# Mutations in a minibinder against a Paenibacillus DUF7674 family protein

The target is a DUF7674 family protein from Paenibacillus.

Target sequence: MIQKEQVMDMIIKACLSYKNRYSIYLKDNYEVGEERLLYVDITDFIDHMFERYQKRCIEELDKVFDCIEELHLNGDDYVKEWATIGFLEIFRTNYYERILSLMNLIFI

Starting binder sequence: SIEEIKEEFEIALDYLKYIRREYGLNSEGISPEYFPPSDLSPEGKKKEIATIRKTIAIAKALIKAP

Predicted structure:
Amino acid sequence: MIQKEQVMDMIIKACLSYKNRYSIYLKDNYEVGEERLLYVDITDFIDHMFERYQKRCIEELDKVFDCIEELHLNGDDYVKEWATIGFLEIFRTNYYERILSLMNLIFI
Amino acid sequence: SIEEIKEEFEIALDYLKYIRREYGLNSEGISPEYFPPSDLSPEGKKKEIATIRKTIAIAKALIKAP
Repeated sequence: MIQKEQVMDMIIKACLSYKNRYSIYLKDNYEVGEERLLYVDITDFIDHMFERYQKRCIEELDKVFDCIEELHLNGDDYVKEWATIGFLEIFRTNYYERILSLMNLIFI
Repeated sequence: SIEEIKEEFEIALDYLKYIRREYGLNSEGISPEYFPPSDLSPEGKKKEIATIRKTIAIAKALIKAP
């Protein structure tokens, strides 16, 4: 079964463009030996996804959702929960807020 | 239309939360925000797997919409 520690490596394999940003994120937000908080880490990755979406770089995003499905199907209980209730819920909230916010700025 | 796809995504996610709240093995008046996948009944597990596959398909459609 896929474990918590494998999740971000699988995400980066699906979305290679995040690899360098992720290295910077870790340096800026964690100290050596600090426990990783995947439910906090989602936000930086979601930000990256929406930057890629705005540039219409869709192929990586399609692979990310395939990865999320695999995490749900083959993950342990923590990973299954992170993939669906965690990731998909945060994606939904951020997608609507970002798209709505951009549309309002353009038309206001 | 993108608005119809957005509604489908919302419904699918709401249904996932519904499954996680209603199909627990210990659902007698306890109100956790969700049951972990290992605590779902066999019917709940089947519904959850089917729903996540649908949710992923909808999310892919959402990012591809014009």

All structures and binding effects described here come from computational prediction, not from experiment.

## A59→Y

Binder A59, in helix 2, rests against target F65. With tyrosine here, predicted binding is much weaker than for the starting design, the first parent. No reliable pose emerges, perhaps because the ring cannot fit where a methyl group sat.

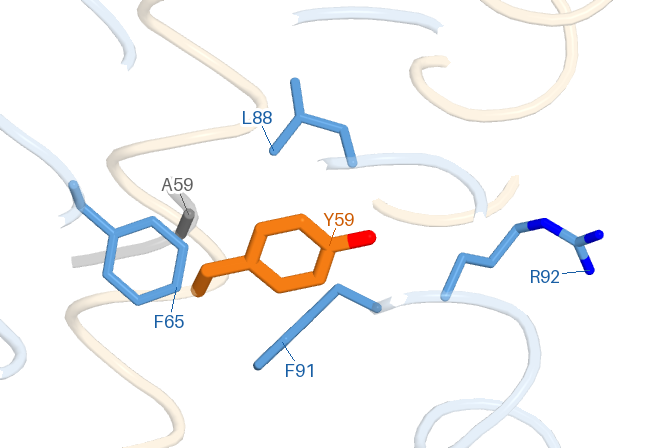
A59→Y beside target F65, L88, F91 and R92, with the old side chain gray, the new one orange and target residues blue. Only one of the repeated predictions is pictured each time, with dashes for its possible hydrogen bonds; some don't hold up in repeat predictions, and the text doesn't count them.

## I2→W/Y34→N/R53→Y/A59→I

Binder I2 in helix 1 grazes target Y95, and the loop residue Y34 has no consistent partner. In helix 2, R53 grazes target E69 and A59 meets target F65. Predicted binding becomes much weaker, leaving no dependable pose. Crowding at position 59 is again plausible, but the four mutations cannot be separated.

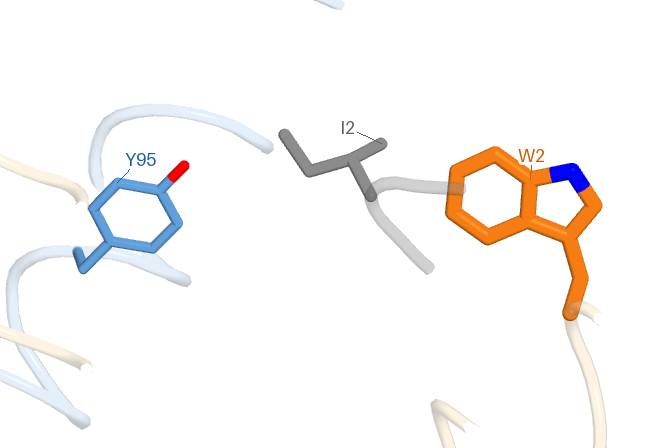
I2→W near target Y95, overlaid on the parent's pose.

## K60→E

Binder K60, in helix 2, lies against target D62 and F65 and forms a salt bridge with D66. Reversing its charge makes predicted binding much weaker. The complex has no convincing pose, probably because the two target aspartates repel glutamate.

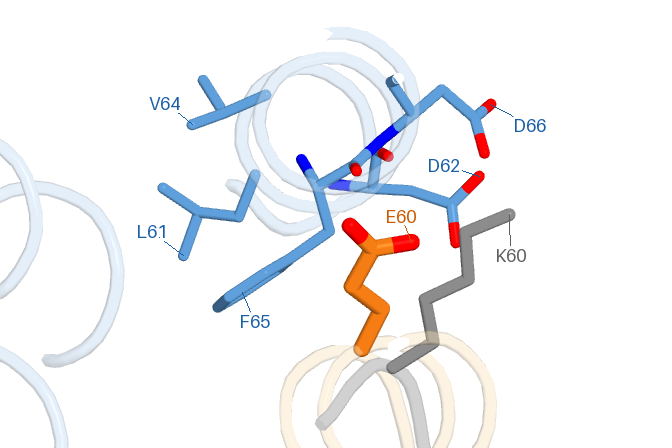
K60→E with target D62, F65 and D66, overlaid on the parent's pose.

## L13→Y

In helix 1, binder L13 contacts target L88, E89 and R92. Tyrosine leaves predicted binding about the same, and leucine stays. The new residue keeps those partners and adds hydrogen bonds to target E89 and the T84 backbone, which may merely repay the cost of burying a hydroxyl.

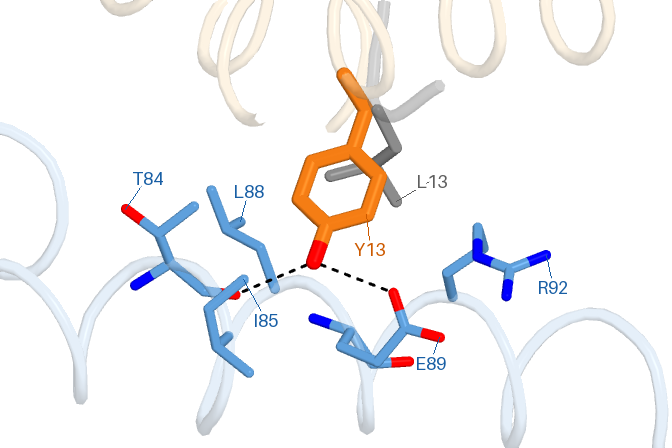
L13→Y among target T84, L88, E89 and R92.

## R53→H

Binder R53 only brushes target E69. The histidine variant shows little change in predicted binding and is not kept. It hydrogen-bonds to E69, but the loss of a hydrogen bond between binder S38 and target D77 may offset this.

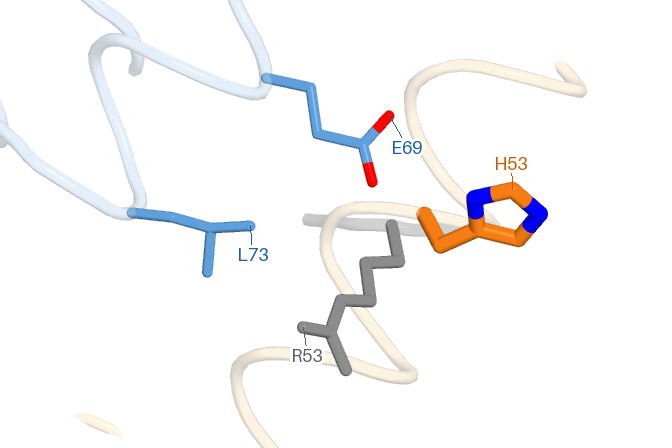
R53→H near target E69 and L73.

## L62→K

Binder L62, late in helix 2, leans on target Y95. Predicted binding is much weaker with lysine, and no reliable pose is found. A charged side chain probably substitutes poorly for leucine against this aromatic surface.

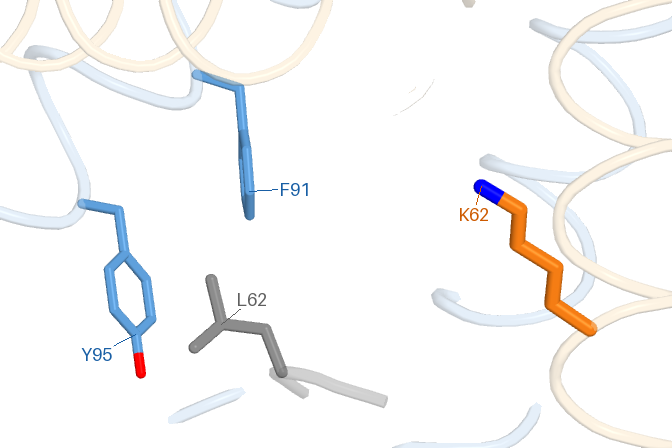
L62→K near target F91 and Y95, overlaid on the parent's pose.

## I56→L

Midway along helix 2, binder I56 sits against target F65, I68 and E69. Its isomer leucine gives weaker predicted binding. Leucine retains these contacts and reaches target L88, but binder E48 loses its hold on target H72. The different branching may shift how the helix sits.

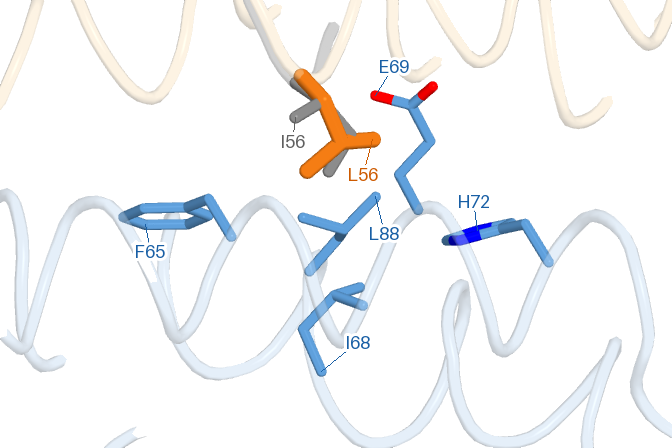
I56→L among target F65, I68, E69, H72 and L88.

## I63→Q

Binder I63, near the end of helix 2, nestles among target Y53, L61, F65 and F91. Glutamine yields much weaker predicted binding and no trustworthy pose. This hydrophobic pocket likely offers an amide too few hydrogen-bonding partners.

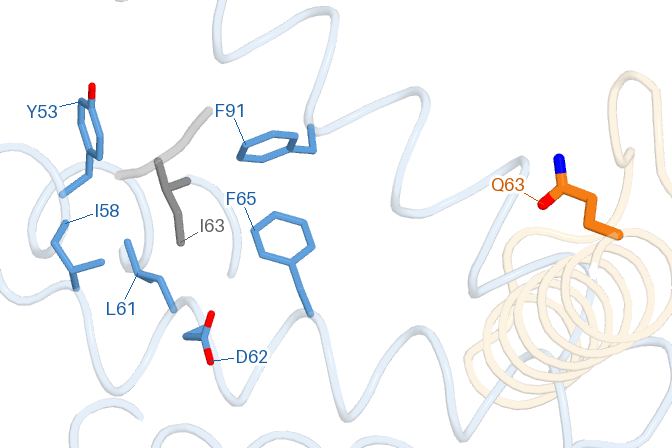
I63→Q with target Y53, L61, F65 and F91, overlaid on the parent's pose.

## P37→V

Binder P37, in the loop, makes glancing contact with target D77. With valine, predicted binding is stronger, and this variant becomes the parent. Valine lies against target K80, while binder P36 settles onto D77. Removing the proline ring may let the loop fit more closely.

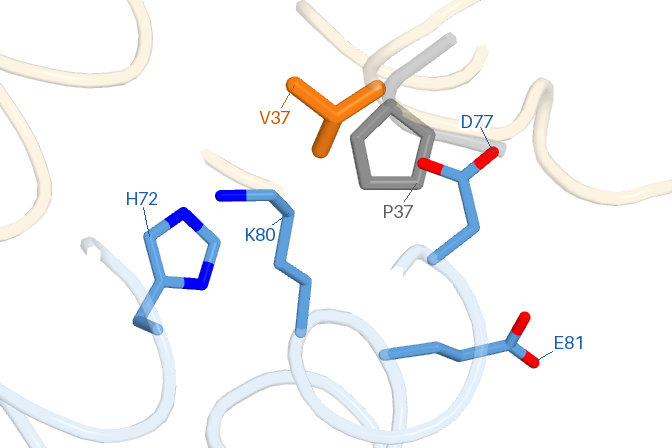
P37→V near target D77 and K80.

## E48→Y

Early in helix 2, binder E48 touches and hydrogen-bonds to target H72. Tyrosine makes predicted binding stronger and joins V37 in the new parent. It packs against H72 and hydrogen-bonds to its backbone, while binder E10 gains a hydrogen bond to target Y96. The aromatic ring probably covers the histidine better than glutamate does.

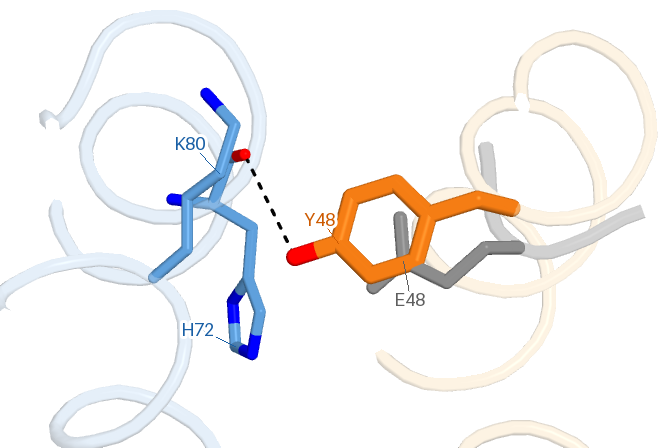
E48→Y beside target H72 and K80.

## K6→A

Binder K6, in helix 1, lies along target Y96 and L100. Predicted binding is essentially unchanged with alanine, so the parent stands. Alanine scarcely reaches L100 and binder E10 loses target Y96, but new contacts from binder I2, F9 and L13 may compensate.

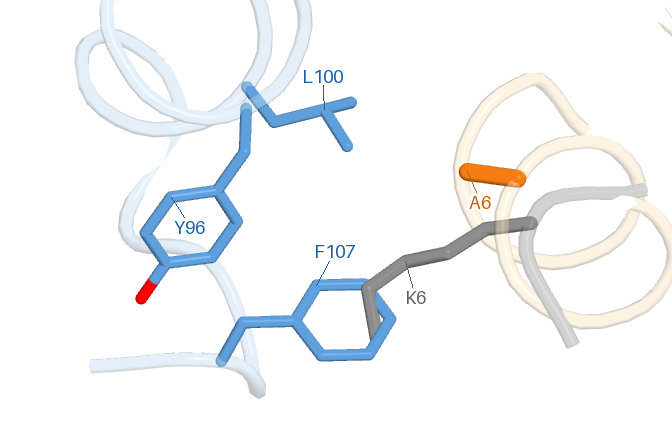
K6→A near target Y96, L100 and F107.

## R53→K

In this parent, binder R53 skims target E69 and L73. Lysine makes no appreciable difference to predicted binding and is not adopted. It keeps the charge and the same faint contacts, suggesting a peripheral position.

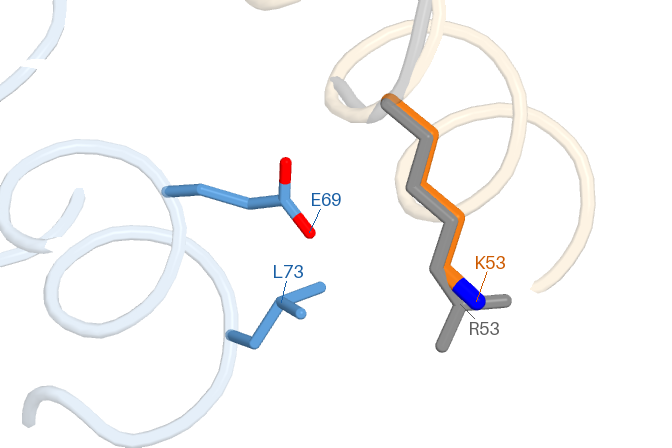
R53→K near target E69 and L73.

## F9→W/E10→N/K17→R/I63→H

In helix 1, binder F9 contacts target F91 and R92, E10 forms a salt bridge with R92 and a hydrogen bond with Y96, and K17 grazes E89. Binder I63 fills its hydrophobic pocket. Together, the mutations make predicted binding much weaker.

Tryptophan adds target L88 and arginine pairs with E89, but asparagine only brushes R92, and histidine retains only L61 of the pocket. A polar residue at 63 is a likely cause, given I63→Q, although this variant does not isolate it.

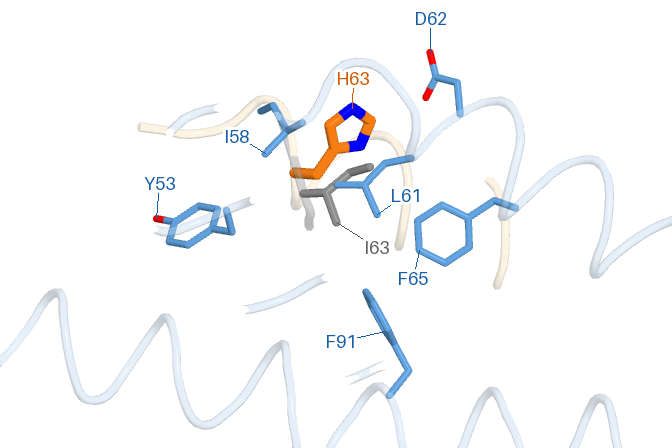
I63→H with target Y53, L61, F65 and F91.

## P66→Q

The binder's last residue, P66, has no lasting target contact. With glutamine, predicted binding stays about level and the parent is retained. Its touches on target Y53, R56 and M103 are probably too light to matter.

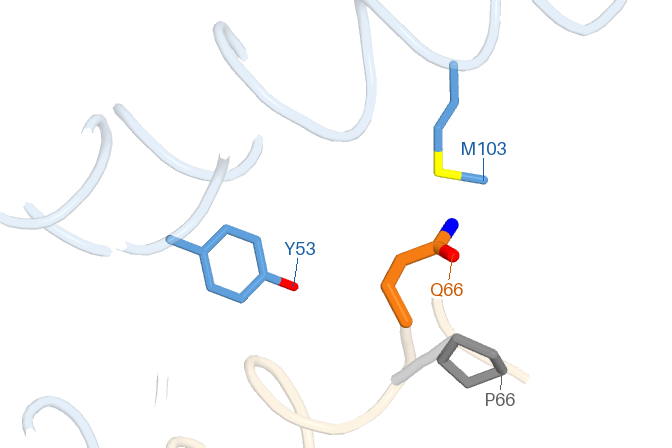
P66→Q near target Y53 and M103.

## I52→V

Binder I52, in helix 2, meets target E69 and H72. Shortening it to valine leaves predicted binding similar, and the variant is set aside. Valine keeps both partners and adds target L73, so the extra carbon appears dispensable.

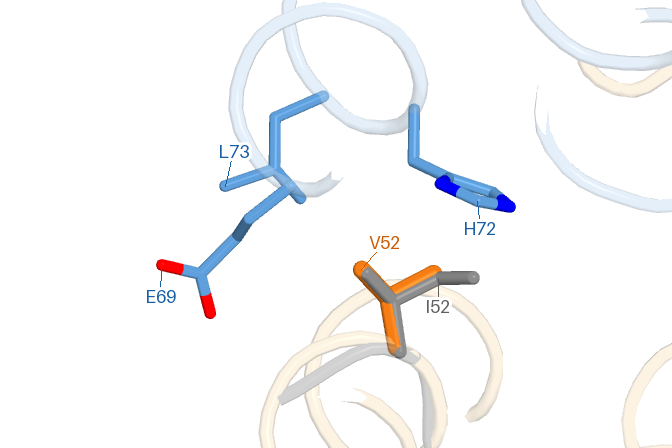
I52→V beside target E69, H72 and L73.

## K17→R

Binder K17 makes only marginal contact with target E89. Predicted binding hardly moves with arginine, and lysine remains. Arginine does form a salt bridge with E89, but competition from water may leave that pair worth little.

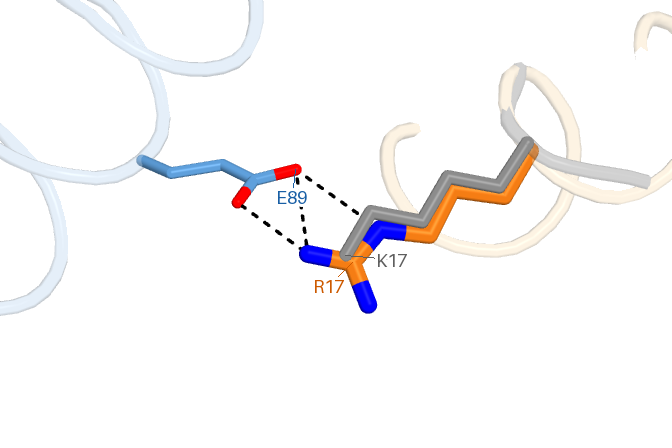
K17→R beside target E89.

## K6→A/E10→S/R20→M/I52→V

In helix 1, binder K6 contacts target Y96 and L100, E10 engages R92 and Y96, and R20 forms a salt bridge with E81. Binder I52 meets target E69 and H72. This combination gives stronger predicted binding and becomes the parent.

Binder A6 now lies against target Y95 and Y96, with a backbone hydrogen bond to Y96, and S10 hydrogen-bonds to R92 and Y96. Binder M20 rests on target E81 and T84, V52 keeps H72, and D14 gains a salt bridge with R92. Smaller residues at 6 and 10 may let helix 1 sit closer. K6→A and I52→V are each neutral alone, so the gain may come from the other two mutations or from the combination.

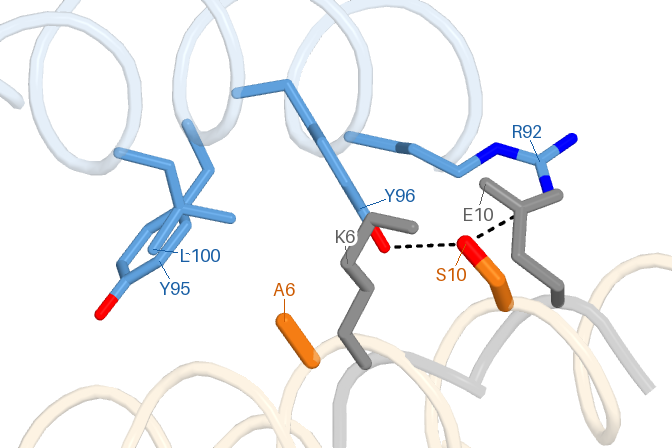
E10→S and K6→A with target R92, Y95, Y96 and L100.

## L16→I/P36→Q/L62→H/I63→F

Binder L16 in helix 1 contacts target T84, and the loop's P36 contacts D77. Binder L62 leans on target Y95, while I63 occupies its pocket, which here includes I58. Predicted binding is much weaker for this variant.

Isoleucine and glutamine barely reach their partners, histidine loses target Y95, and phenylalanine exchanges I58 for Y95. The polar replacement at 62 recalls L62→K, and the ring at 63 may be too bulky, but no single mutation can be blamed.

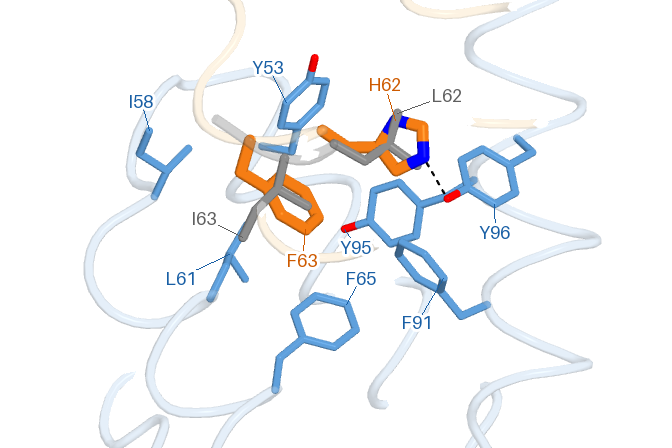
I63→F and L62→H with target Y53, I58, L61, F65, F91 and Y95.

## I49→V

Binder I49, in helix 2, touches target L73. Valine gives comparable predicted binding and is not carried forward. It preserves that contact, which suggests that either branched residue suffices.

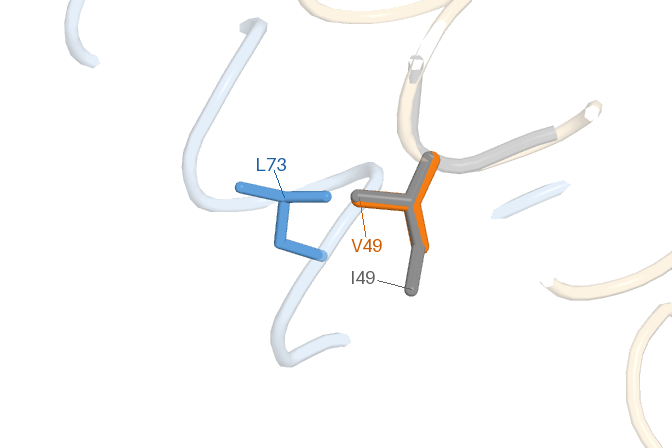
I49→V beside target L73.

## The final design and what the target favors

The best design carries K6→A/E10→S/R20→M/P37→V/E48→Y/I52→V. Its predicted binding is much stronger than that of the starting design, and its interface is modelled with confidence.

Final binder sequence: SIEEIAEEFSIALDYLKYIMREYGLNSEGISPEYFPVSDLSPEGKKKYIATVRKTIAIAKALIKAP

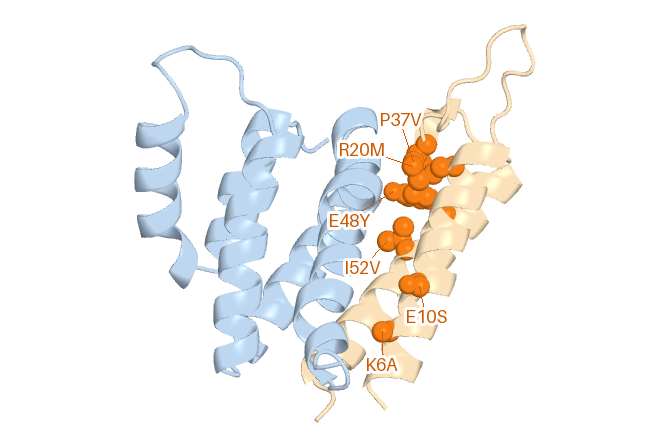
The final complex, with the target pale blue, the binder pale orange and side chains that differ from the start as orange spheres.

The predictions favor a closely fitted, largely hydrophobic helix 2. On the binder, this means isoleucine at 56 and a small alanine at 59 against target F65, leucine at 62 against Y95, and isoleucine at 63 in the pocket of Y53, I58, L61, F65 and F91. Lysine at 60 complements target D62 and D66. Tyrosine at 48 suits target H72, and valine at loop position 37 suits K80.

In helix 1, binder F9 and L13 cover the surface around target L88 and R92. Alanine at 6, serine at 10 and methionine at 20 are favored as part of a set that includes valine at 52. Positions 17, 49, 52, 53 and 66 tolerate the single mutations tried, and added polar contacts at 13, 17 or 53 bring no predicted gain.

The predictions argue against bulk at 59, negative charge at 60, charged or polar side chains at 62 and 63, and even the conservative exchange of isoleucine for leucine at 56.